Biochemist: The target is the DNA-binding XRE family transcriptional regulator from Bacteroidales, or possibly one domain of it.
Target sequence: MLRIKEVLKEKGKTIQLLSDEVGITYANMNNIVNEKSTPSLPTLQKIAEALQVPIVELFEPQVMPDSNVIMCPKCGTRLEIKEKE
Starting nanobody, numbered sequentially along the chain: QVQLQESGGGLVQAGDSLRLSCTTSGSTAGISEYGWFRQAPGEEREFGASITRGGRADYADSVKGRFTISRDNAKNTVYLQMNSLKAEDTAVYYCAAFEYYPDPYEDPKDYWGQGTQVTVSS

Backbone model:
Amino acid sequence: MLRIKEVLKEKGKTIQLLSDEVGITYANMNNIVNEKSTPSLPTLQKIAEALQVPIVELFEPQVMPDSNVIMCPKCGTRLEIKEKE
Amino acid sequence: QVQLQESGGGLVQAGDSLRLSCTTSGSTAGISEYGWFRQAPGEEREFGASITRGGRADYADSVKGRFTISRDNAKNTVYLQMNSLKAEDTAVYYCAAFEYYPDPYEDPKDYWGQGTQVTVSS
Repeated sequence: MLRIKEVLKEKGKTIQLLSDEVGITYANMNNIVNEKSTPSLPTLQKIAEALQVPIVELFEPQVMPDSNVIMCPKCGTRLEIKEKE
Repeated sequence: QVQLQESGGGLVQAGDSLRLSCTTSGSTAGISEYGWFRQAPGEEREFGASITRGGRADYADSVKGRFTISRDNAKNTVYLQMNSLKAEDTAVYYCAAFEYYPDPYEDPKDYWGQGTQVTVSS
């Protein structure tokens, strides 16, 4: 699951602007941003560079079952849940 | 308004070639880019190829090296040359046009044709 559309909003960029910066056509970028296709790793790297974020920010956080760690959706801080006897 | 009409679809054998045409009409001066998309039964519409006003073309990995998009401005026509066709290329093929907005914070307006069927038998 990709977060490219969300990162575009956070950065105040449009699909049109991103496609120009990455050097691919608008149609190709629109397809990627709306998750109608999976881009190649090199394309994802160019998108991350253009958006000035680490490539991991382009993916939704994975929530592991039985994990005692969650991510704060507003700040990204790792939160640890501990059981107490 | 922009109108698009696809033609050139049909039934062919695997390994054959086929050329699709998309005739454009109406107010085309604002069109910055044209594309070909396809939709197989039970699947989402997917990107195939696109070409900008400046002539830059992009292709989906699944068709790269086999398909070529081109424009003929004198005929107001966009072509998709499809070579080495495979059964998995069977789909309805749609022509699209994207109208540029001067504000970079707006996405283009899009226009679509009705589609033309391409069937590739093994």
Structures and binding effects alike are computed from models here, not measured, so each effect is a prediction. Take a first variant with three mutations: glutamate 33 to alanine, threonine 52 to tyrosine and tyrosine 100 to aspartate. What is the effect on the binder's affinity for the target?

Structural biologist: Predicted affinity decreases, by a large margin, so the starting design stays the current lead. In that design, Glu33 in CDR1 hydrogen-bonds to the target's Thr25 and to the backbone of its Tyr26 and Ala27. Tyr100 in CDR3 lies against the target's Gln16, while Thr52 in CDR2 only grazes Thr25. The variant gives no pose the model trusts, so its new contacts can't be read. Alanine has no polar group to replace glutamate's hydrogen bonds, which probably hurts, but the three mutations can't be separated.

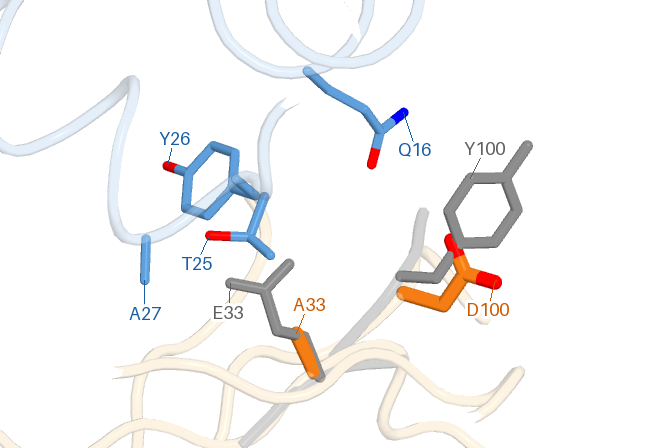
Glutamate 33 to alanine and tyrosine 100 to aspartate, with the variant laid onto the earlier design's pose, near the target's Gln16, Thr25, Tyr26 and Ala27; old side chains are gray, new ones orange and target residues blue. Each close-up shows one of several predicted models, with close polar atoms joined by dashes; a bond that most other predictions lack is treated as absent in the text.

Biochemist: True or false: aspartate 58 to glutamate, on its own, makes the binder a weaker binder of the target?

Structural biologist: True, it is predicted to become weaker, and the mutation is not kept. Asp58 sits in CDR2, where it packs against the target's Ile24 and Thr25 and hydrogen-bonds to both the side chain and the backbone of Thr25. Glutamate carries the same charge but is one carbon longer. Since this is a single mutation, the loss belongs to it: the extra length probably doesn't suit this spot. The variant's pose is too uncertain to show where the longer side chain goes.

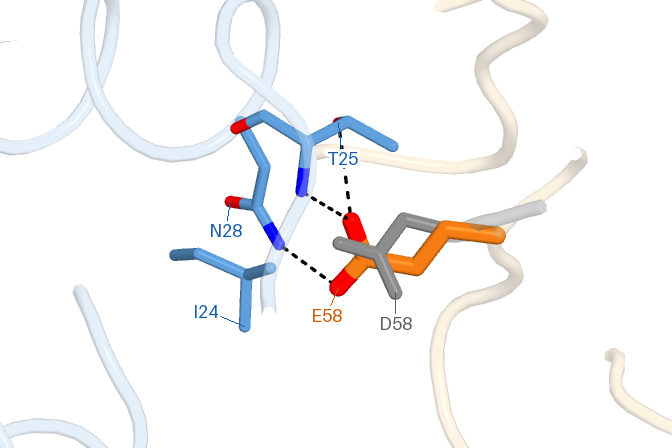
Aspartate 58 to glutamate, near the target's Ile24, Thr25 and Asn28.

Biochemist: Now arginine 56 to leucine, tyrosine 100 to phenylalanine and aspartate 107 to glutamate, together. Is complex formation with the target favoured or disfavoured?

Structural biologist: Favoured, and strongly, according to the prediction. All three mutations carry forward into a new current lead. In CDR2, Arg56 merely brushes the target's Ile24 and Thr25, whereas Leu56 packs against both. In CDR3, Phe100 keeps Tyr100's contact with Gln16 and adds Tyr26. Position 107 goes the other way: Asp107's hydrogen bond to the backbone of Ile15 disappears, and Glu107 makes only slight contact with Thr14 and Tyr26. Nearby, the binder's Pro104 and Tyr105 now reach the target's Leu17. The gain probably reflects more nonpolar contact, though no single mutation can claim it.

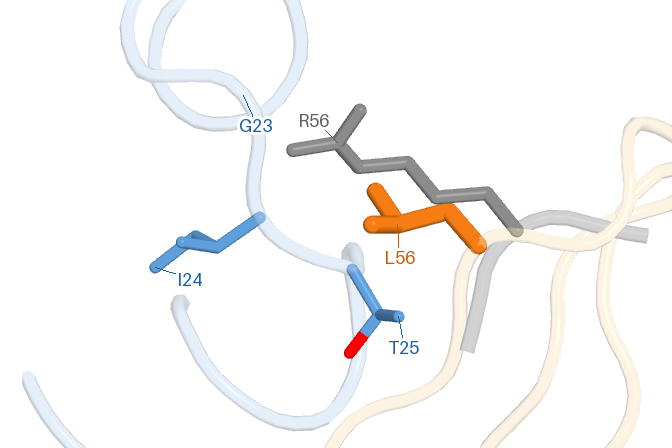
Arginine 56 to leucine, near the target's Gly23, Ile24 and Thr25.

Biochemist: I'd value your view on proline 104 to glycine, made alone in that lead. Does it make the binder stick better to the target?

Structural biologist: Yes, it is predicted to improve binding, and Gly104 joins the current lead. Pro104, in CDR3, hydrogen-bonds through its own backbone to the target's Thr14 and packs on Leu17. Glycine keeps the backbone bond but gives up the Leu17 contact. The compensation appears at Glu107, which now packs on Thr14 and Ile15 and hydrogen-bonds to the backbone of Ile15. Glycine is the most flexible residue, so it may let the loop settle where Glu107 can reach.

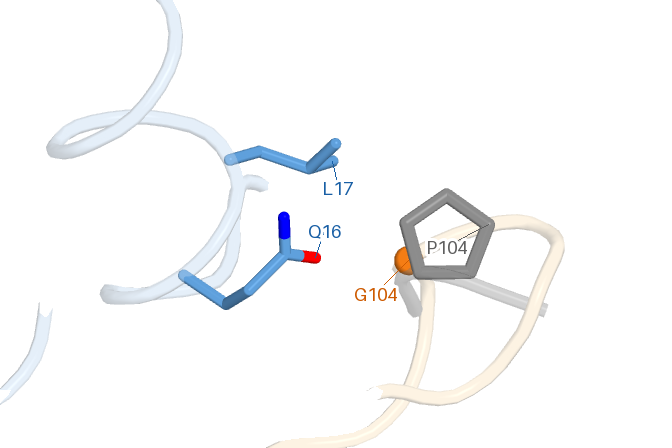
Proline 104 to glycine, near the target's Gln16 and Leu17.

Biochemist: Could alanine 57 to isoleucine, tyrosine 105 to serine and glutamate 106 to histidine give the binder a tighter hold on the target?

Structural biologist: No, the predicted hold stays similar, and the current lead is unchanged. Ala57 in CDR2 skims the target's Thr25, and so does Ile57. In CDR3, Tyr105 and Glu106 lightly touch Thr14, as do Ser105 and His106. These mutations alter size, polarity and charge, but at positions with little contact to lose, which probably explains the flat result. Opposing small effects could also cancel out.

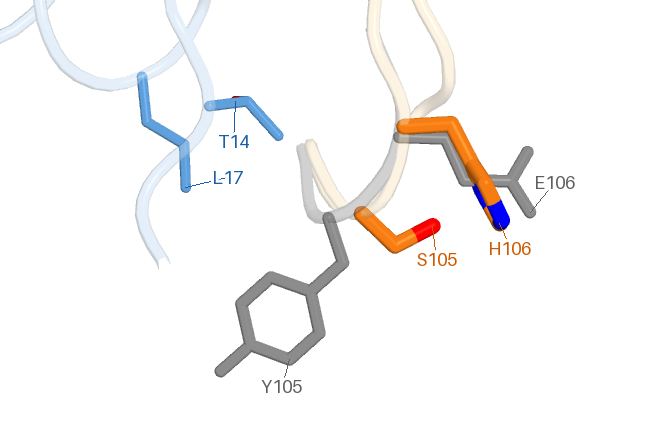
Tyrosine 105 to serine and glutamate 106 to histidine, near the target's Thr14 and Leu17.

Biochemist: Next, a CDR3 variant: phenylalanine 100 to proline, tyrosine 105 to glutamine and proline 108 to lysine. Does it weaken or strengthen the association with the target?

Structural biologist: It weakens it, and the predicted drop is large, so the current lead stands. Phe100 packs on the target's Gln16 and Tyr26, but Pro100 makes no lasting contact. Gln105 loses even Tyr105's light touch on Thr14. Pro108 also packs on Gln16 and Tyr26. Lys108 keeps Tyr26, adding a backbone hydrogen bond there and a side-chain one to Gln16. Elsewhere, Glu33, Asp58 and Phe98 each gain a contact, while Thr52, Leu56 and Gly104 each lose one. Those gains evidently don't make up the deficit; losing the aromatic ring at 100 is a likely contributor.

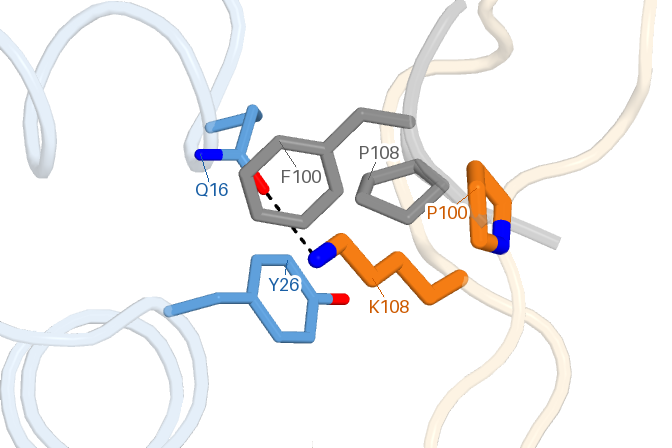
Proline 108 to lysine and phenylalanine 100 to proline, near the target's Gln16 and Tyr26.

Biochemist: What happens to affinity with aspartate 103 to glutamine, glycine 104 to glutamate and proline 108 to alanine?

Structural biologist: Predicted affinity decreases, so none of the three is adopted. Position 103 in CDR3 touches nothing on the target before or after. Glu104 retains glycine's backbone hydrogen bond to Thr14. Ala108 still packs on Tyr26 but no longer on Gln16, plausibly because alanine is smaller than proline. Away from the mutations, Phe47 in the framework loses Asn31, and Glu107 loses a hydrogen bond to the backbone of Gln16. The contacts show several small losses without revealing which mutation causes them.

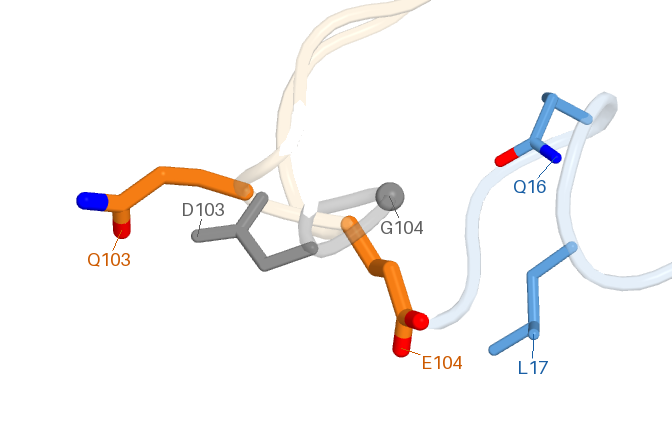
Glycine 104 to glutamate and aspartate 103 to glutamine, near the target's Gln16 and Leu17.

Biochemist: True or false: glycine 104 to methionine, glutamate 107 to valine and proline 108 to isoleucine make the binder weaker?

Structural biologist: True, it is predicted to become much weaker, and the current lead remains. Glu107 packs on the target's Thr14 and Ile15 and hydrogen-bonds to the backbone of Ile15 and Gln16; Val107 has no steady contact at all. Met104 loses the backbone bond to Thr14, and Ile108 keeps Tyr26 but drops Gln16. Glu106 picks up Thr14, a small return. Valine's nonpolar side chain cannot make glutamate's hydrogen bonds, a probable part of the loss, though the mutations came together.

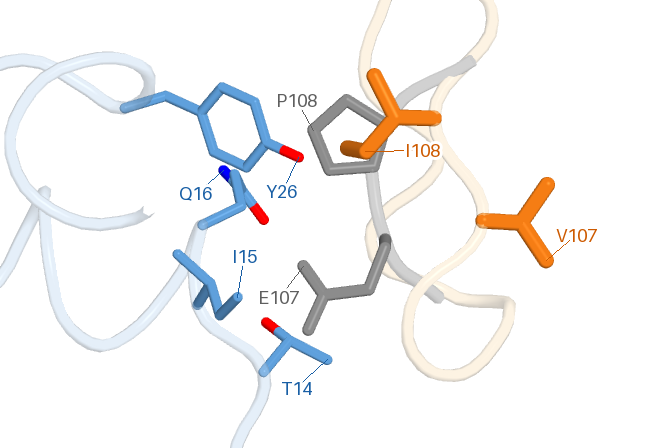
Glutamate 107 to valine and proline 108 to isoleucine, near the target's Thr14, Ile15, Gln16 and Tyr26.

Biochemist: Is complex formation favoured or disfavoured by glutamate 33 to glutamine, phenylalanine 100 to histidine and glycine 104 to leucine?

Structural biologist: Strongly disfavoured, by the prediction, so the lead does not change. In it, Glu33 packs on the target's Thr25 and Tyr26 and hydrogen-bonds to the backbone of Tyr26 and Ala27. Phe100 covers Gln16 and Tyr26, and Gly104 has its backbone bond to Thr14. The variant has no reliable pose to compare. Glutamine is about glutamate's size but lacks its charge, and histidine is more polar than phenylalanine. Either change could hurt, and so could leucine's bulk at 104.

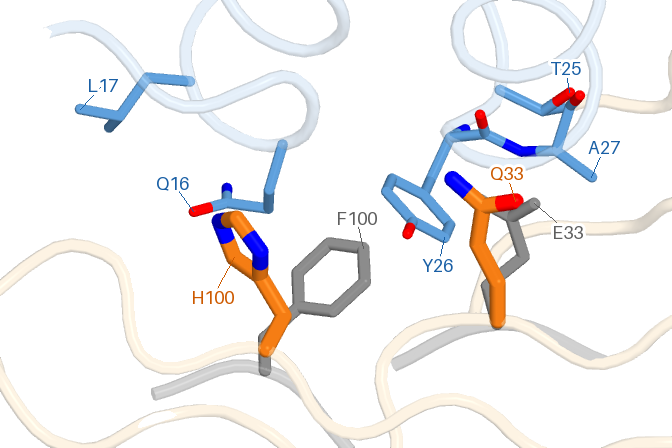
Glutamate 33 to glutamine and phenylalanine 100 to histidine, with the variant laid onto the earlier design's pose, near the target's Gln16, Leu17, Thr25, Tyr26 and Ala27.

Biochemist: And does the binder stick better with glutamate 33 to threonine, aspartate 58 to threonine and proline 108 to phenylalanine?

Structural biologist: No, binding is predicted to become much worse, and the current lead holds. Two acidic residues go at once. Glu33 bonds to the backbone of the target's Tyr26 and Ala27, while Asp58 now hydrogen-bonds to Thr25, its backbone and Asn28. Threonine is shorter and uncharged, so it is probably a poor stand-in at both sites. Phe108 puts a large ring where compact Pro108 packs on Gln16 and Tyr26. The model is unsure of the variant's pose, so the blame can't be divided.

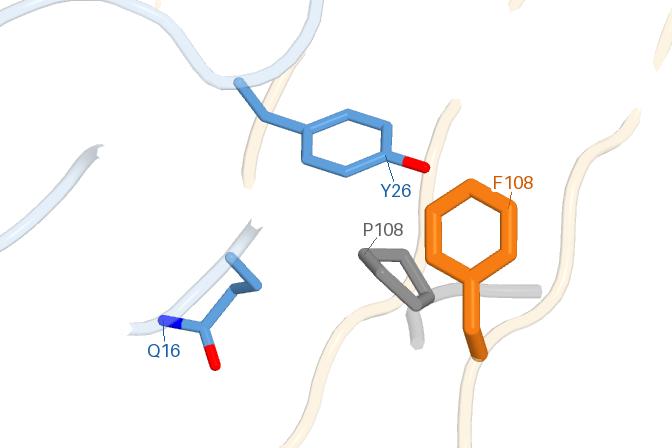
Proline 108 to phenylalanine, with the variant laid onto the earlier design's pose, near the target's Gln16 and Tyr26.

Biochemist: Could aspartate 103 to serine, glutamate 107 to aspartate and proline 108 to glutamine give a tighter hold?

Structural biologist: No, a looser hold is predicted, and the three mutations are dropped. Position 103 again has no contact either way. Asp107 makes none of Glu107's contacts with Thr14, Ile15 and Gln16. Gln108 gains a hydrogen bond to the target's Tyr26 and still packs there, but leaves Gln16. Gly104's backbone bond to Thr14 goes too. Aspartate keeps the charge but is one carbon shorter, so reach may be the problem at 107 in this loop.

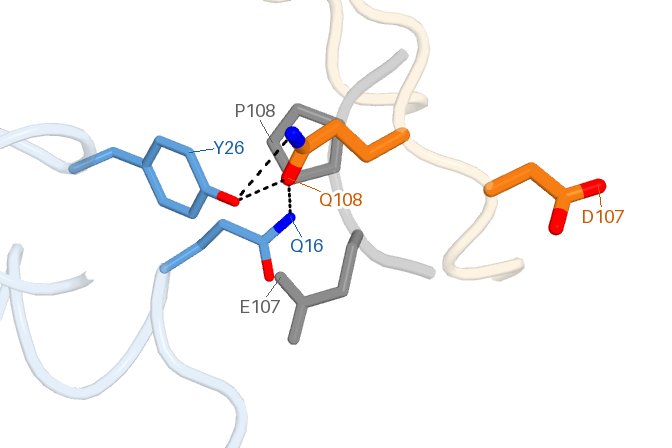
Glutamate 107 to aspartate and proline 108 to glutamine, with the old binder laid onto the new pose, near the target's Gln16 and Tyr26.

Biochemist: Does the variant with glutamate 33 to tyrosine, phenylalanine 100 to tyrosine and proline 108 to leucine weaken or strengthen the association?

Structural biologist: It weakens it, with a large predicted loss, leaving the current lead in place. Glu33's backbone hydrogen bonds to Tyr26 and Ala27 are at stake, as is the packing of Phe100 and Pro108 on Gln16 and Tyr26. No dependable pose shows what replaces them. Tyrosine at 33 swaps a charged side chain for a bulky aromatic one, a plausible source of trouble. Tyr100 merely restores the starting residue, so it seems a less likely culprit, but that isn't tested alone.

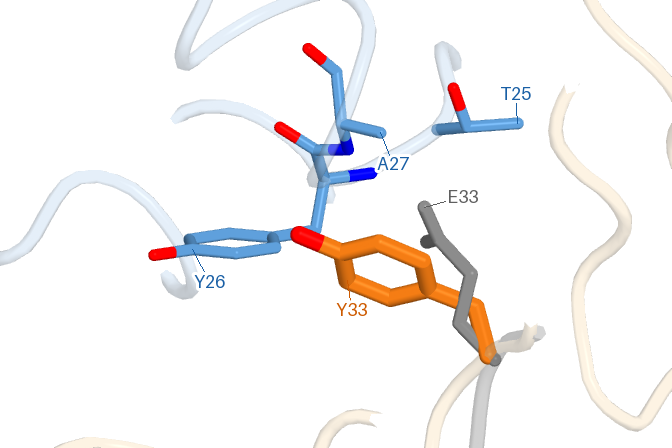
Glutamate 33 to tyrosine, with the variant laid onto the earlier design's pose, near the target's Thr25, Tyr26 and Ala27.

Biochemist: How does affinity respond to alanine 57 to isoleucine, tyrosine 101 to serine and tyrosine 105 to serine?

Structural biologist: Predicted affinity increases, and all three mutations enter the current lead. Ile57 and Ser105 still only graze the target's Thr25 and Thr14, as the residues before them did. The visible change is at 101 in CDR3: Tyr101 has no steady contact, while Ser101 hydrogen-bonds through its backbone to Gln16. Serine's smaller size may let the loop come closer. The first two mutations made no difference alongside histidine 106, which points towards Ser101 without proving it.

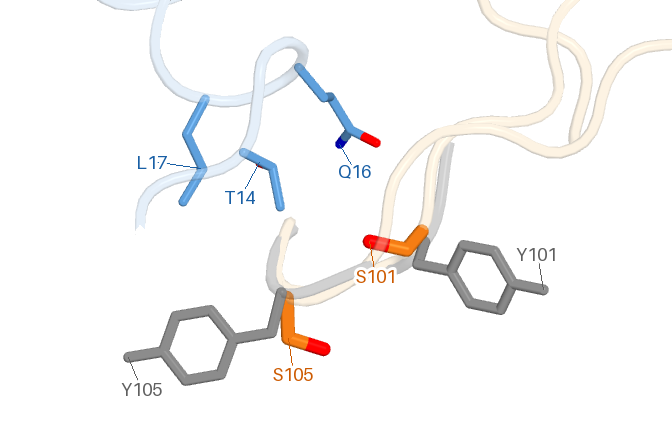
Tyrosine 105 to serine and tyrosine 101 to serine, near the target's Thr14, Gln16 and Leu17.

Biochemist: True or false: leucine 56 to isoleucine, serine 101 to aspartate and glutamate 107 to serine make this lead a weaker binder?

Structural biologist: True, it is predicted to become weaker, so the lead keeps Leu56, Ser101 and Glu107. Ile56 packs on the target's Gly23 and Ile24, where Leu56 covers Ile24 and Thr25. Asp101 preserves the backbone hydrogen bond to Gln16. Ser107 loses every contact Glu107 makes with Thr14, Ile15 and Gln16, and Pro108 slips off Gln16. Serine is short and uncharged, so position 107 looks the likeliest weak point, though the variant doesn't isolate it.

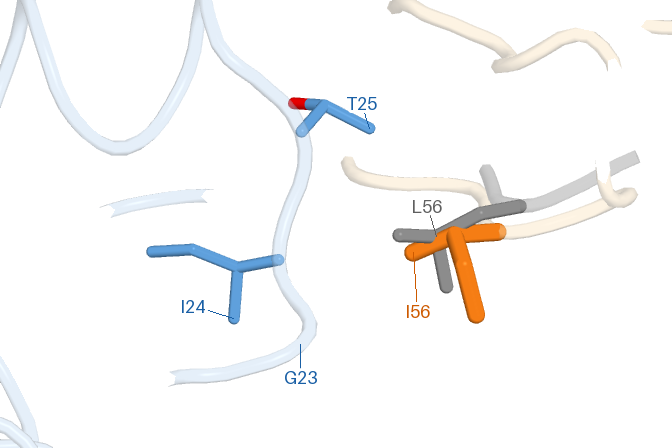
Leucine 56 to isoleucine, near the target's Gly23, Ile24 and Thr25.

Biochemist: Is complex formation favoured or disfavoured by glutamate 33 to tryptophan, leucine 56 to tyrosine and phenylalanine 98 to threonine?

Structural biologist: Disfavoured, and heavily, in the prediction; the current lead is untouched. Glu33 supplies the backbone hydrogen bonds to Tyr26 and Ala27, Leu56 packs on Ile24 and Thr25, and Phe98 in CDR3 packs on Tyr26. The model finds no convincing pose for the variant. Tryptophan lacks glutamate's charge, and threonine lacks phenylalanine's ring, so both probably fit poorly, but their shares are unknown.

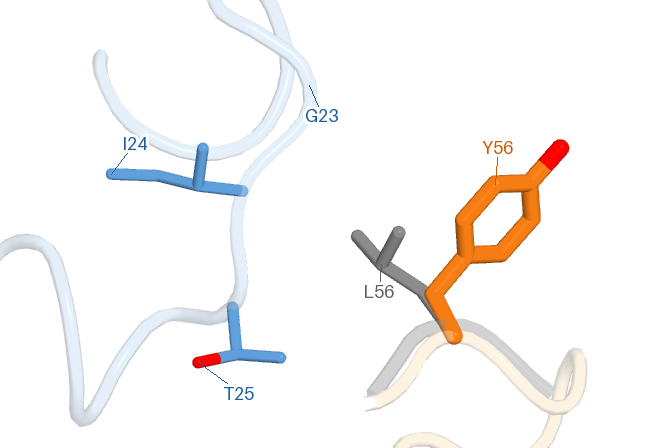
Leucine 56 to tyrosine, with the variant laid onto the earlier design's pose, near the target's Gly23, Ile24 and Thr25.

Biochemist: Does glycine 30 to arginine, alone, make the binder stick better?

Structural biologist: No, binding is predicted to stay roughly where it was, and Gly30 is retained. This CDR1 position has no steady contact with the target, and Arg30 finds none either. Even a large, positively charged side chain probably matters little when it meets nothing.

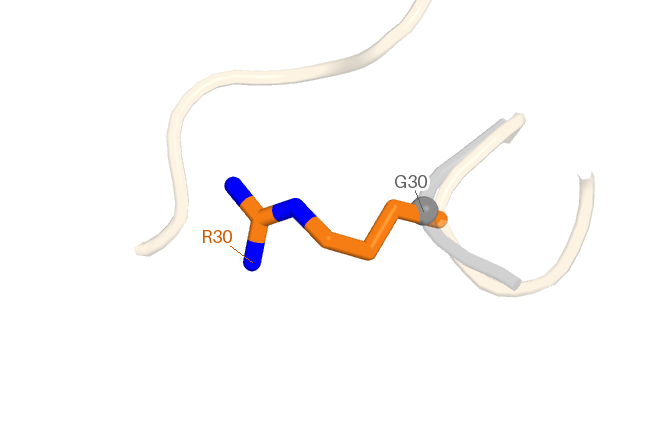
Glycine 30 to arginine, with no target residue close enough to be drawn.

Biochemist: Could isoleucine 57 to phenylalanine, aspartate 58 to isoleucine and phenylalanine 98 to tyrosine tighten the hold?

Structural biologist: No, a much looser hold is predicted, and the lead is kept. Asp58 hydrogen-bonds to the target's Thr25, its backbone and Asn28, while Phe98 packs on Tyr26 and Ile57 barely meets Thr25. The variant's own pose is not trustworthy. Isoleucine cannot form aspartate's side-chain hydrogen bonds, a probable cause of much of the loss, although the two aromatic changes may add to it.

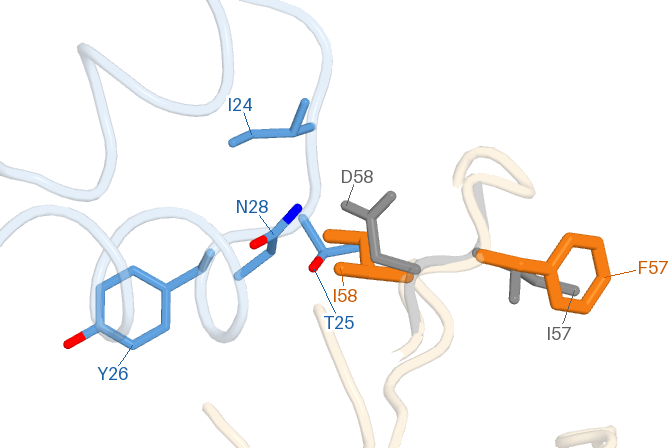
Aspartate 58 to isoleucine and isoleucine 57 to phenylalanine, with the variant laid onto the earlier design's pose, near the target's Ile24, Thr25, Tyr26 and Asn28.

Biochemist: So which design is the overall best, and how does it differ from the start?

Structural biologist: It is the lead carrying leucine 56, isoleucine 57, phenylalanine 100, serine 101, glycine 104, serine 105 and glutamate 107. It is predicted to bind far better than the starting design, with a confident modelled interface.
Final sequence: QVQLQESGGGLVQAGDSLRLSCTTSGSTAGISEYGWFRQAPGEEREFGASITRGGLIDYADSVKGRFTISRDNAKNTVYLQMNSLKAEDTAVYYCAAFEFSPDGSEEPKDYWGQGTQVTVSS

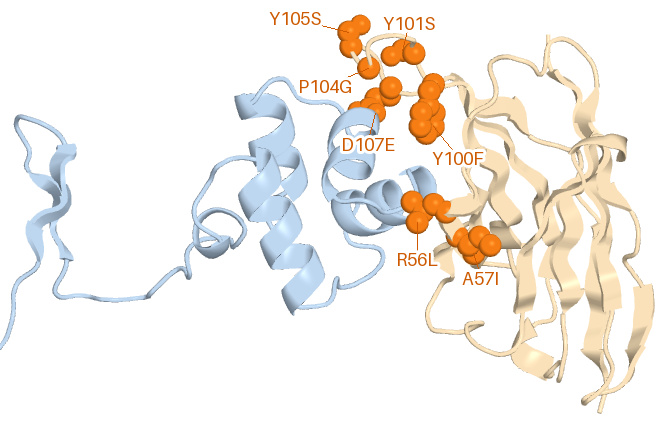
The whole final complex, with the target pale blue, the binder pale orange and the side chains that differ from the start as orange spheres.

Biochemist: What, then, does this target want from a binder?

Structural biologist: The predictions favor acidic side chains at two places. Glu33 serves the backbone of the target's Tyr26 and Ala27, and every replacement tried there came with a large loss, always in company. Asp58 serves Thr25 and Asn28; here even glutamate, tested alone, is worse, so both charge and length seem to matter.

Around them, the target's Ile24, Thr25, Gln16 and Tyr26 favor nonpolar cover: leucine at 56, phenylalanine at 98 and 100, and compact proline at 108. Larger, smaller and more polar choices at 108 all came with losses, though never alone. Phe47 and Ser50 also make contacts, but neither was varied.

In CDR3, glycine at 104 is supported by a single mutation. Glutamate at 107 reaches Thr14, Ile15 and Gln16 in this loop, and aspartate, serine and valine there all lost those contacts. Ser101 bonds through its backbone, so its side chain may matter less for that bond.

The predictions advise against removing the acids at 33 and 58, or putting bulky residues at 104. They also suggest expecting little from positions that hardly meet the target, such as 30. Where mutations came together, these remain leanings to test one at a time.